A binder for this site on the DUF3806 domain-containing protein from Shuttleworthia has to cover exposed aromatic and aliphatic side chains while satisfying the amides, hydroxyls and charges among them. The site is mostly helical and bordered by loops, and the starting design was a 65-residue minibinder. All structures and binding changes described here are computational predictions, not experimental observations.

Target sequence: MAQKHTLMEDIHTASEWAAGNLSKTGYRADYSLESIREIERWIQENPQLFEGNSGSIIFAIGSYVGETMNRVYHGSWKTDDSDPQGELNIQVQIGTSIFWPVQRVMKRIRDGEENNLYDYVCAADPNAKSMSAGSFLDRFRRKK

Starting binder sequence: SKELINVLFALQVALKPGSAPSDYIQRLIDLGEKVYEKDPDGEEAEELKQAIEQAKALLAERAAN

The two are predicted to dock like this:
């Protein structure tokens, strides 16, 4: 049976709107890890869109981020249509790990670069967990 | 302009069936009108104008309740 206005439908709609808009404005939005760097740049360049109660655009960006993670790492969405906070609580599951991309975008907007989205999606890589910890640590040990 | 297309995106998402707060929608209307004034003949300027009108209509409907 067709579902009407489920969280899964909202995720797909909002993610496609985000991808379309970013592509029109000169950002790569092809559901790649590199496109998350583009979203970071877009957020930095458009702070006025996130002023106030910007939950709708945060959900759209979070849906795009989570869909990227699912495609790149072969994860899946976990949603609960009976949850009154369902949009905030949509989950990406990769193996046994659970991620909350909408909550991460919200923290990125409120707390800034320490919660950057690219670090979040890279840390979700199951192969990075099995790779040398020294190689991963080298990337963020460099002082700026 | 990129500013115009970005405000249009934010309006389209906020107007999706759901309950984006009225104060946020009003902020986007104000931003959209300013951006439209700068680029009234730009790509997607007509779409922005229509989205602003839809947003104003939604706020008027909410106020009538």
């Amino acid at each position: 049976m067709a579902q009407k206005h489920t969280l899964m439908e909202d995720i797909h709609t909002a993610s496609e709107w985000a991808a379309g808009n970013l592509s029109k404005t000169g950002y790569r939005a092809d559901y790649s890890l590199e496109s998350i760097r583009e979203i970071e740049r877009w957020i930095q360049e458009n702070p006025q869109l996130f002023e106030g109660n910007s939950g709708s655009i945060i959900f759209a960006i979070g849906s795009y981020v989570g869909e990227t993670m699912n495609r790149v790492y072969h994860g899946s969405w976990k949603t609960d249509d009976s949850d009154p906070q369902g949009e905030l609580n949509i989950q990406v599951q990769i193996g046994t790990s659970i991620f909350w991309p909408v909550q991460r975008v919200m923290k990125r907007i409120r707390d800034g670069e320490e919660n950057n989205l690219y670090d979040y999606v890279c840390a979700a890589d199951p192969n990075a967990k099995s790779m040398s910890a020294g190689s991963f640590l080298d990337r963020f040990r460099r002082k700026k | 302009s990129k500013e115009l297309i970005n405000v249009l995106f934010a309006l389209q998402v906020a107007l999706k069936p759901g309950s984006a707060p009225s104060d946020y929608i009003q902020r986007l209307i104000d931003l959209g009108e300013k951006v439209y004034e700068k680029d009234p003949d730009g790509e997607e300027a007509e779409e922005l104008k229509q989205a602003i009108e839809q947003a104003k209509a939604l706020l008027a409907e909410r106020a009538a309740n």

The binder's first helix lay across target Trp17, Asn21, Thr25, Trp42 and Ile57, while its second met the stretch from Gln48 to Ser54. Each variant was built on, and compared with, the current lead, which was initially the starting design. All edits were in the binder.

Asn6Met with Pro21Lys sharply decreased predicted affinity. In the first helix, Asn6 had hydrogen-bonded to target Asn21, Trp42 and Asn46, and the loop residue Pro21 had rested against target Asn53. The variant could not be placed reliably on the target. Methionine cannot reproduce an amide's hydrogen bonding and lysine lacks proline's rigidity, so either edit could have been responsible.

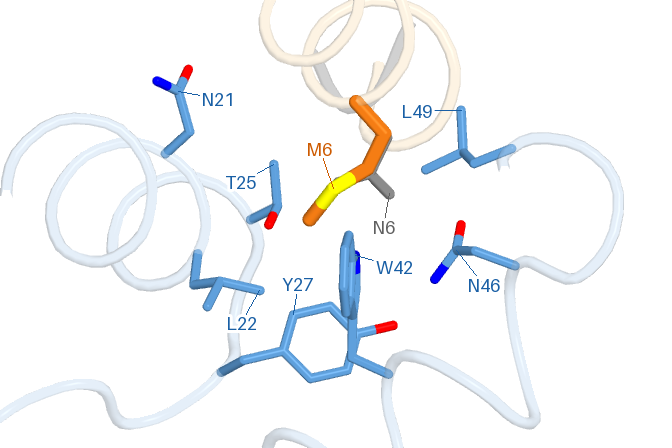
Asn6Met near target Asn21, Trp42 and Asn46, with the old side chain in gray, the new one in orange and target residues in blue. Each close-up shows one of several predicted models, with close polar atoms joined by dashes; only those that persist from model to model count as bonds in the text.

The calculation disfavored Phe9Trp with Ala10Val. Trp9 kept the phenylalanine's contacts with target Trp17, Ala18, Asn21, Trp42 and Ile57 and also reached Leu22. Val10 pressed against target Leu49 and Ile57, which alanine had only grazed. However, binder Asn6 gained contact with target Thr25 while losing its packing on Trp42 and its hydrogen bond to Asn46, suggesting that the added bulk had displaced it.

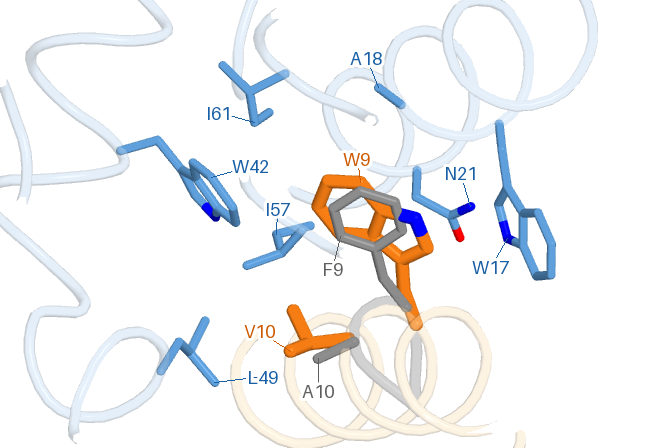
Phe9Trp and Ala10Val among target Trp17, Trp42, Leu49 and Ile57.

Predicted affinity fell with Lys16Gln and Glu44Asp. Lys16, at the end of the first helix, had lain against target Trp17, and the loop residue Glu44 had formed a salt bridge with target Lys24. Aspartate's shorter reach might weaken that bridge, but no dependable binding geometry emerged to test the idea.

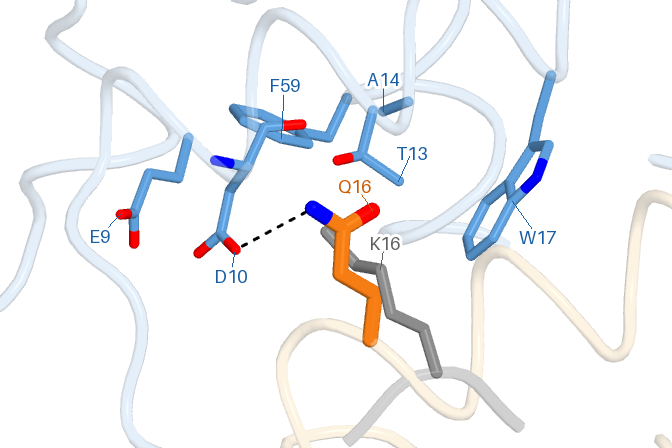
Lys16Gln near target Thr13 and Trp17.

Asn6Tyr combined with Tyr24Ser was strongly disfavored by the calculation. Tyr24, in the second helix, had hydrogen-bonded to the backbone of target Leu49 and packed against Asn53 and Ser54. Serine was probably too short to do the same, and a tyrosine ring may not have fitted the polar niche of Asn6. The modelled placement was too uncertain to separate these explanations.

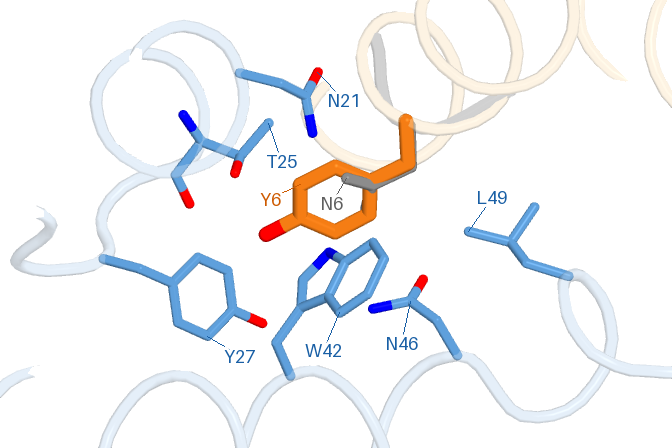
Asn6Tyr, overlaid on the earlier design's pose, near target Asn21, Trp42 and Asn46.

Three edits to the first helix, Ile5Thr, Phe9Leu and Gln12Asn, greatly lowered predicted affinity and left the binding mode unresolved. Ile5 had contacted target Thr25, Phe9 had sat between Trp17 and Trp42, and Gln12 had only brushed Trp17. The smaller side chains at positions 5 and 9 plausibly buried too little nonpolar surface.

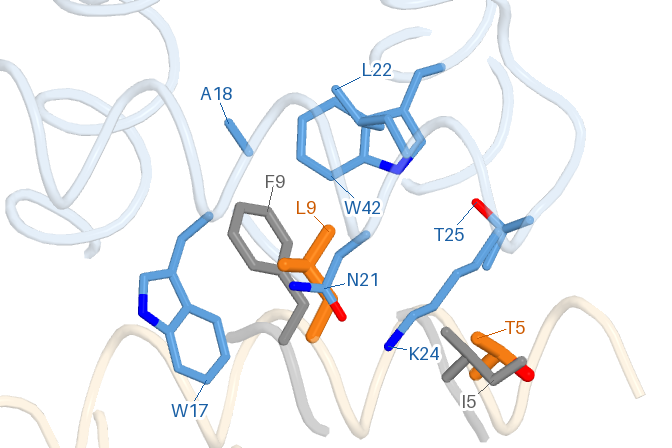
Phe9Leu and Ile5Thr near target Trp17, Thr25 and Trp42.

With Phe9Trp, Gln12Asn and Ser19Arg, predicted affinity increased. Trp9 retained the phenylalanine's contacts, extended to target Ala60 and hydrogen-bonded to the backbone of Trp17, which an indole NH can do and a phenyl ring cannot. In the loop, where Ser19 had made no lasting contact, Arg19 formed salt bridges with target Asp10 and Glu87. Asn12 had no stable partner. Elsewhere, binder Val13 gained contact with target Ile57, and binder Arg27 a hydrogen bond to the backbone of target Glu51. Trp9 and Arg19 were the likeliest contributors, though neither was isolated. This variant became the current lead.

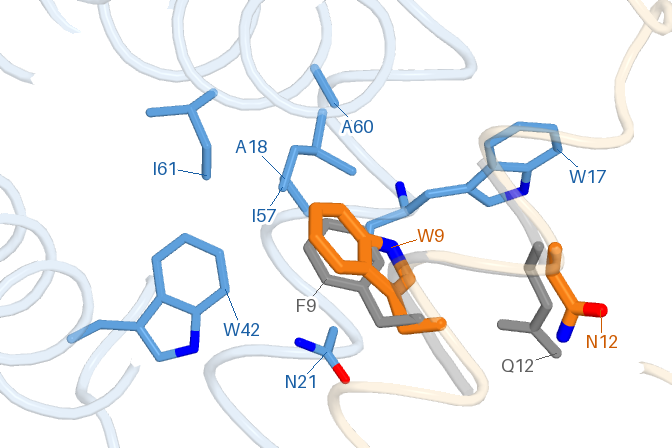
Phe9Trp and Gln12Asn near target Trp17, Trp42, Ile57 and Ala60.

A large decrease in predicted affinity followed Val7Thr, Lys16Glu and Tyr24Phe, and no reliable complex was obtained. Val7 had been only marginally in contact with target Leu49. Glutamate reversed the charge beside target Trp17, and phenylalanine lacked the hydroxyl with which Tyr24 could bind the Leu49 backbone. Either of those changes could have been costly.

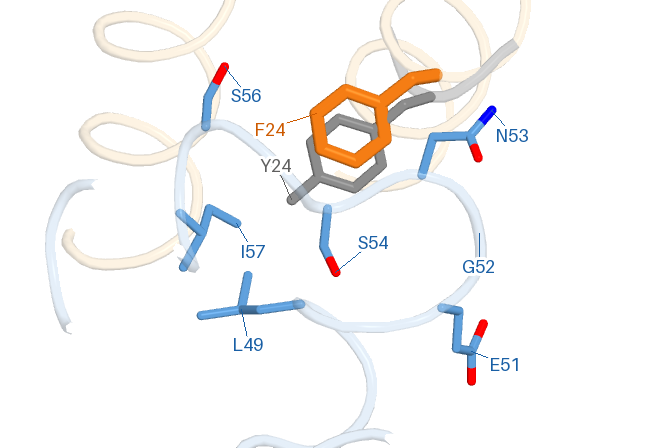
Tyr24Phe near target Leu49, Asn53 and Ser54.

Lys2Met, Glu3Lys and Ala10Asn were also heavily disfavored by the calculation. In the current lead, Lys2 lay against target Thr25 and hydrogen-bonded to its backbone, while Glu3 only skimmed Gln48. Methionine could not donate that bond, and Asn10 would have put a polar group beside nonpolar target Leu49 and Ile57. These remained inferences, since the variant's position on the target was uncertain.

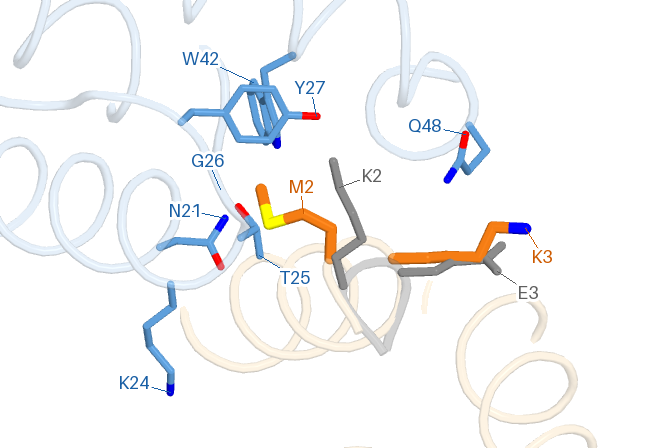
Lys2Met and Glu3Lys, overlaid on the earlier design's pose, near target Thr25 and Gln48.

The combination of Trp9Phe, Pro21Glu and Arg27His reduced predicted affinity. Phe9 gave up the backbone hydrogen bond to target Trp17 and the contact with Ala60, whereas Glu21 still touched Asn53 as proline had. In the second helix, His27 stayed against target Glu51 but exchanged arginine's salt bridge and backbone hydrogen bond there for a hydrogen bond to the Gln48 backbone. Loss of the indole was one plausible cause.

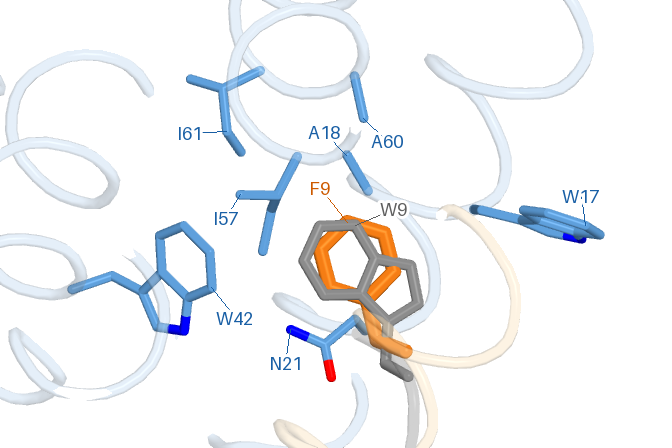
Trp9Phe among target Trp17, Trp42, Ile57 and Ala60.

Predicted affinity dropped steeply for Asn6Lys, Arg19Glu and Arg27Pro, with no well-defined binding mode. Each edit threatened a polar interaction. Lysine could not both donate and accept hydrogen bonds as Asn6 could, and Glu19 would have faced target Asp10 and Glu87 with like charge. Proline removed the salt bridge to target Glu51 and probably strained the second helix.

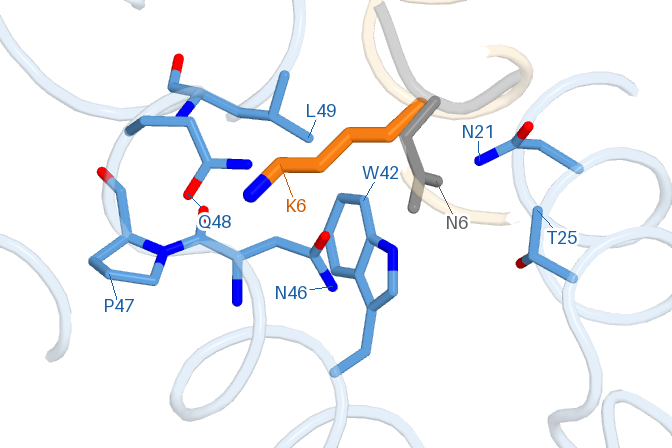
Asn6Lys, overlaid on the earlier design's pose, near target Asn21, Trp42 and Asn46.

Pro17Asp with Arg27His was favored by the calculation and became the current lead. His27 again hydrogen-bonded to the backbone of target Gln48 and packed against Glu51, so arginine's salt bridge was evidently dispensable. In the loop, Pro17 had made no persistent target contact, and Asp17 lay close to target Glu87, a nominally repulsive pairing. The contacts did not clearly explain the gain, but they made histidine a less likely cause of the earlier decrease alongside Trp9Phe and Pro21Glu.

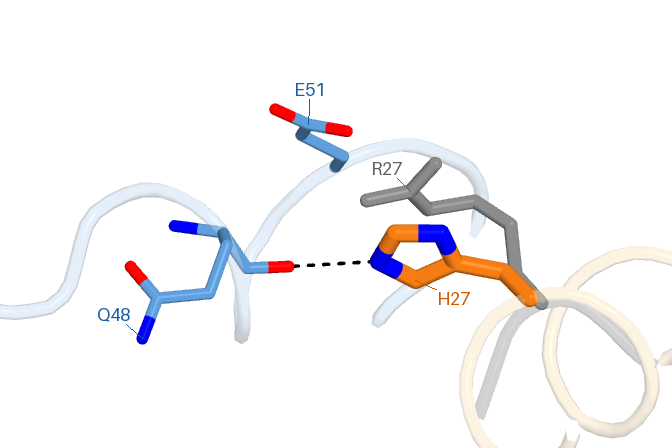
Arg27His beside target Gln48 and Glu51.

Ile5Pro and Lys16Gln together produced a large fall in predicted affinity. Ile5 had packed against target Lys24 and Thr25, and proline kept only Thr25. Gln16 remained against target Trp17, and binder Asn6 gained contact with Trp42. Proline, which lacks a backbone NH, may have distorted the first helix as well as covering less of the target.

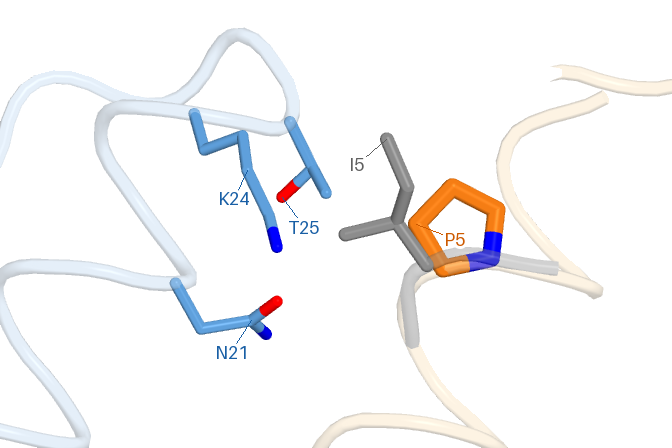
Ile5Pro near target Asn21, Lys24 and Thr25.

Paired with Ala10Val, Ile5Pro was again disfavored by the calculation. Pro5 scarcely reached target Thr25, while Val10 packed against Trp42, Leu49 and Ile57, and binder Trp9 reached Leu22. Binder Asn6 hydrogen-bonded to target Thr25 but lost its bonds to Asn21 and Asn46 and its contact with Leu49. The Asn46 bond had now disappeared in both variants containing Val10, suggesting that extra packing there came at the expense of Asn6.

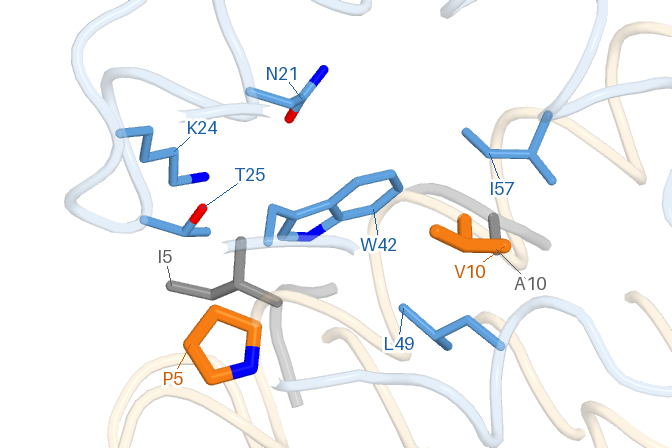
Ala10Val and Ile5Pro near target Thr25, Trp42, Leu49 and Ile57.

Lys16Gln with Ala55Gly left predicted affinity essentially unchanged, and the current lead was retained. Glutamine lay against target Trp17 as lysine had, and position 55, in the third helix, made no sustained target contact before or after. A positive charge at position 16 therefore seemed unnecessary, which pointed to Glu44Asp and Ile5Pro as the likelier liabilities in the earlier Lys16Gln variants.

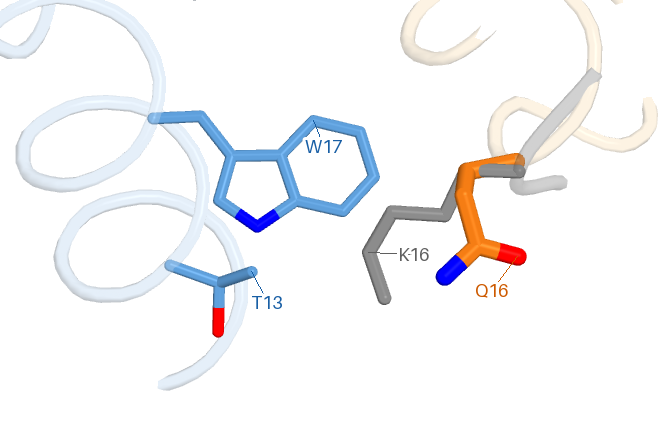
Lys16Gln beside target Thr13 and Trp17.

The calculation strongly disfavored Arg19Lys with Tyr24Leu and gave no trustworthy placement. Lysine preserved the charge with which Arg19 had paired with target Glu87, though not its shape. Leucine offered neither a hydroxyl for the target Leu49 backbone nor a flat ring for Asn53 and Ser54, and was the more drastic chemical change.

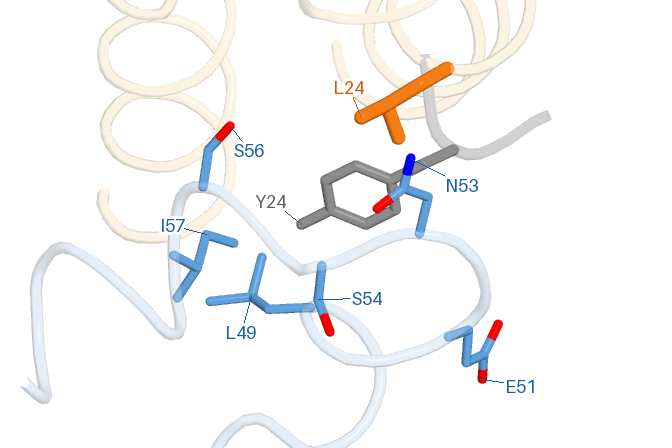
Tyr24Leu near target Leu49, Asn53 and Ser54.

Ala10Thr, Ala14Met and Tyr24Gln markedly decreased predicted affinity. The alanines had lain at the edge of contact, Ala10 with target Leu49 and Ile57 and Ala14 with Ser56, so larger residues may have crowded the first helix. Glutamine could donate a hydrogen bond but lacked tyrosine's rigid ring. The binding geometry was too uncertain to apportion the loss.

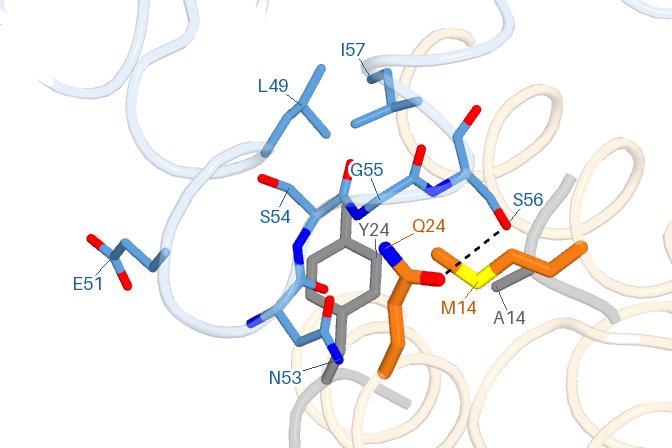
Tyr24Gln and Ala14Met near target Leu49, Asn53, Ser54 and Ser56.

For Trp9Phe, Asp23Glu and His27Lys, predicted affinity was much lower. Phe9 once more lost the hydrogen bond to the target Trp17 backbone and the contact with Ala60. In the second helix, the longer Glu23 did not keep aspartate's hydrogen bond to target Asn53. Lys27 lost the bond to the Gln48 backbone and hardly met Glu51, despite its complementary charge. Side-chain geometry thus appeared to matter more here than charge alone.

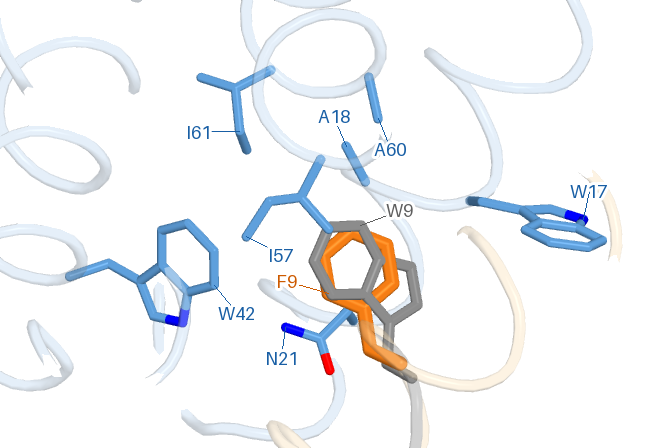
Trp9Phe near target Trp17, Trp42 and Ala60.

The best design overall was the lead established by Pro17Asp and Arg27His, which also carried Phe9Trp, Gln12Asn and Ser19Arg. Its predicted affinity was far higher than that of the starting design, and its interface was modelled with confidence.

Final binder sequence: SKELINVLWALNVALKDGRAPSDYIQHLIDLGEKVYEKDPDGEEAEELKQAIEQAKALLAERAAN

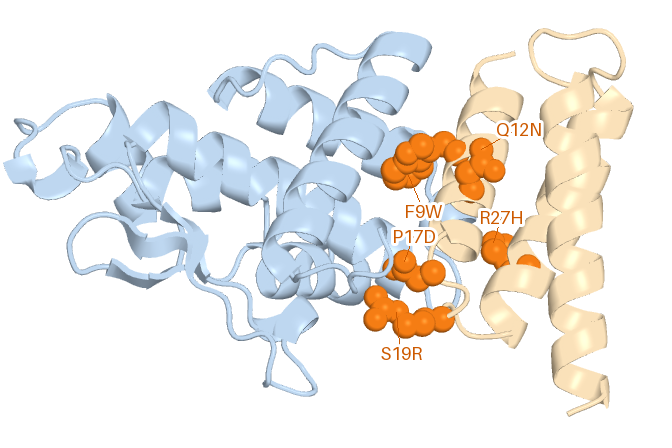
The final complex, with the target in pale blue, the binder in pale orange and side chains that differ from the start as orange spheres.

Although edits were always tested in combination, the predictions favored a consistent pattern. On the first helix, it comprised a large aromatic at position 9, preferably tryptophan, between target Trp17 and Trp42, and asparagine at 6 to hydrogen-bond with target Asn21, Trp42 and Asn46. Ile5 and Val13 supplied flanking nonpolar contacts, and position 10 was best left as alanine. On the second helix, the favored designs had tyrosine at 24 and histidine at 27 to engage the backbone of target Leu49 and Gln48, with the short Asp23 reaching Asn53. At the rim, they paired Arg19 with target Glu87 and Glu44 with target Lys24, while position 16 tolerated lysine or glutamine against Trp17. The changes to avoid, judging from the variants that the calculation disfavored, were replacing Asn6 or Tyr24, enlarging Ala10, shrinking position 9 and introducing proline into either interface helix.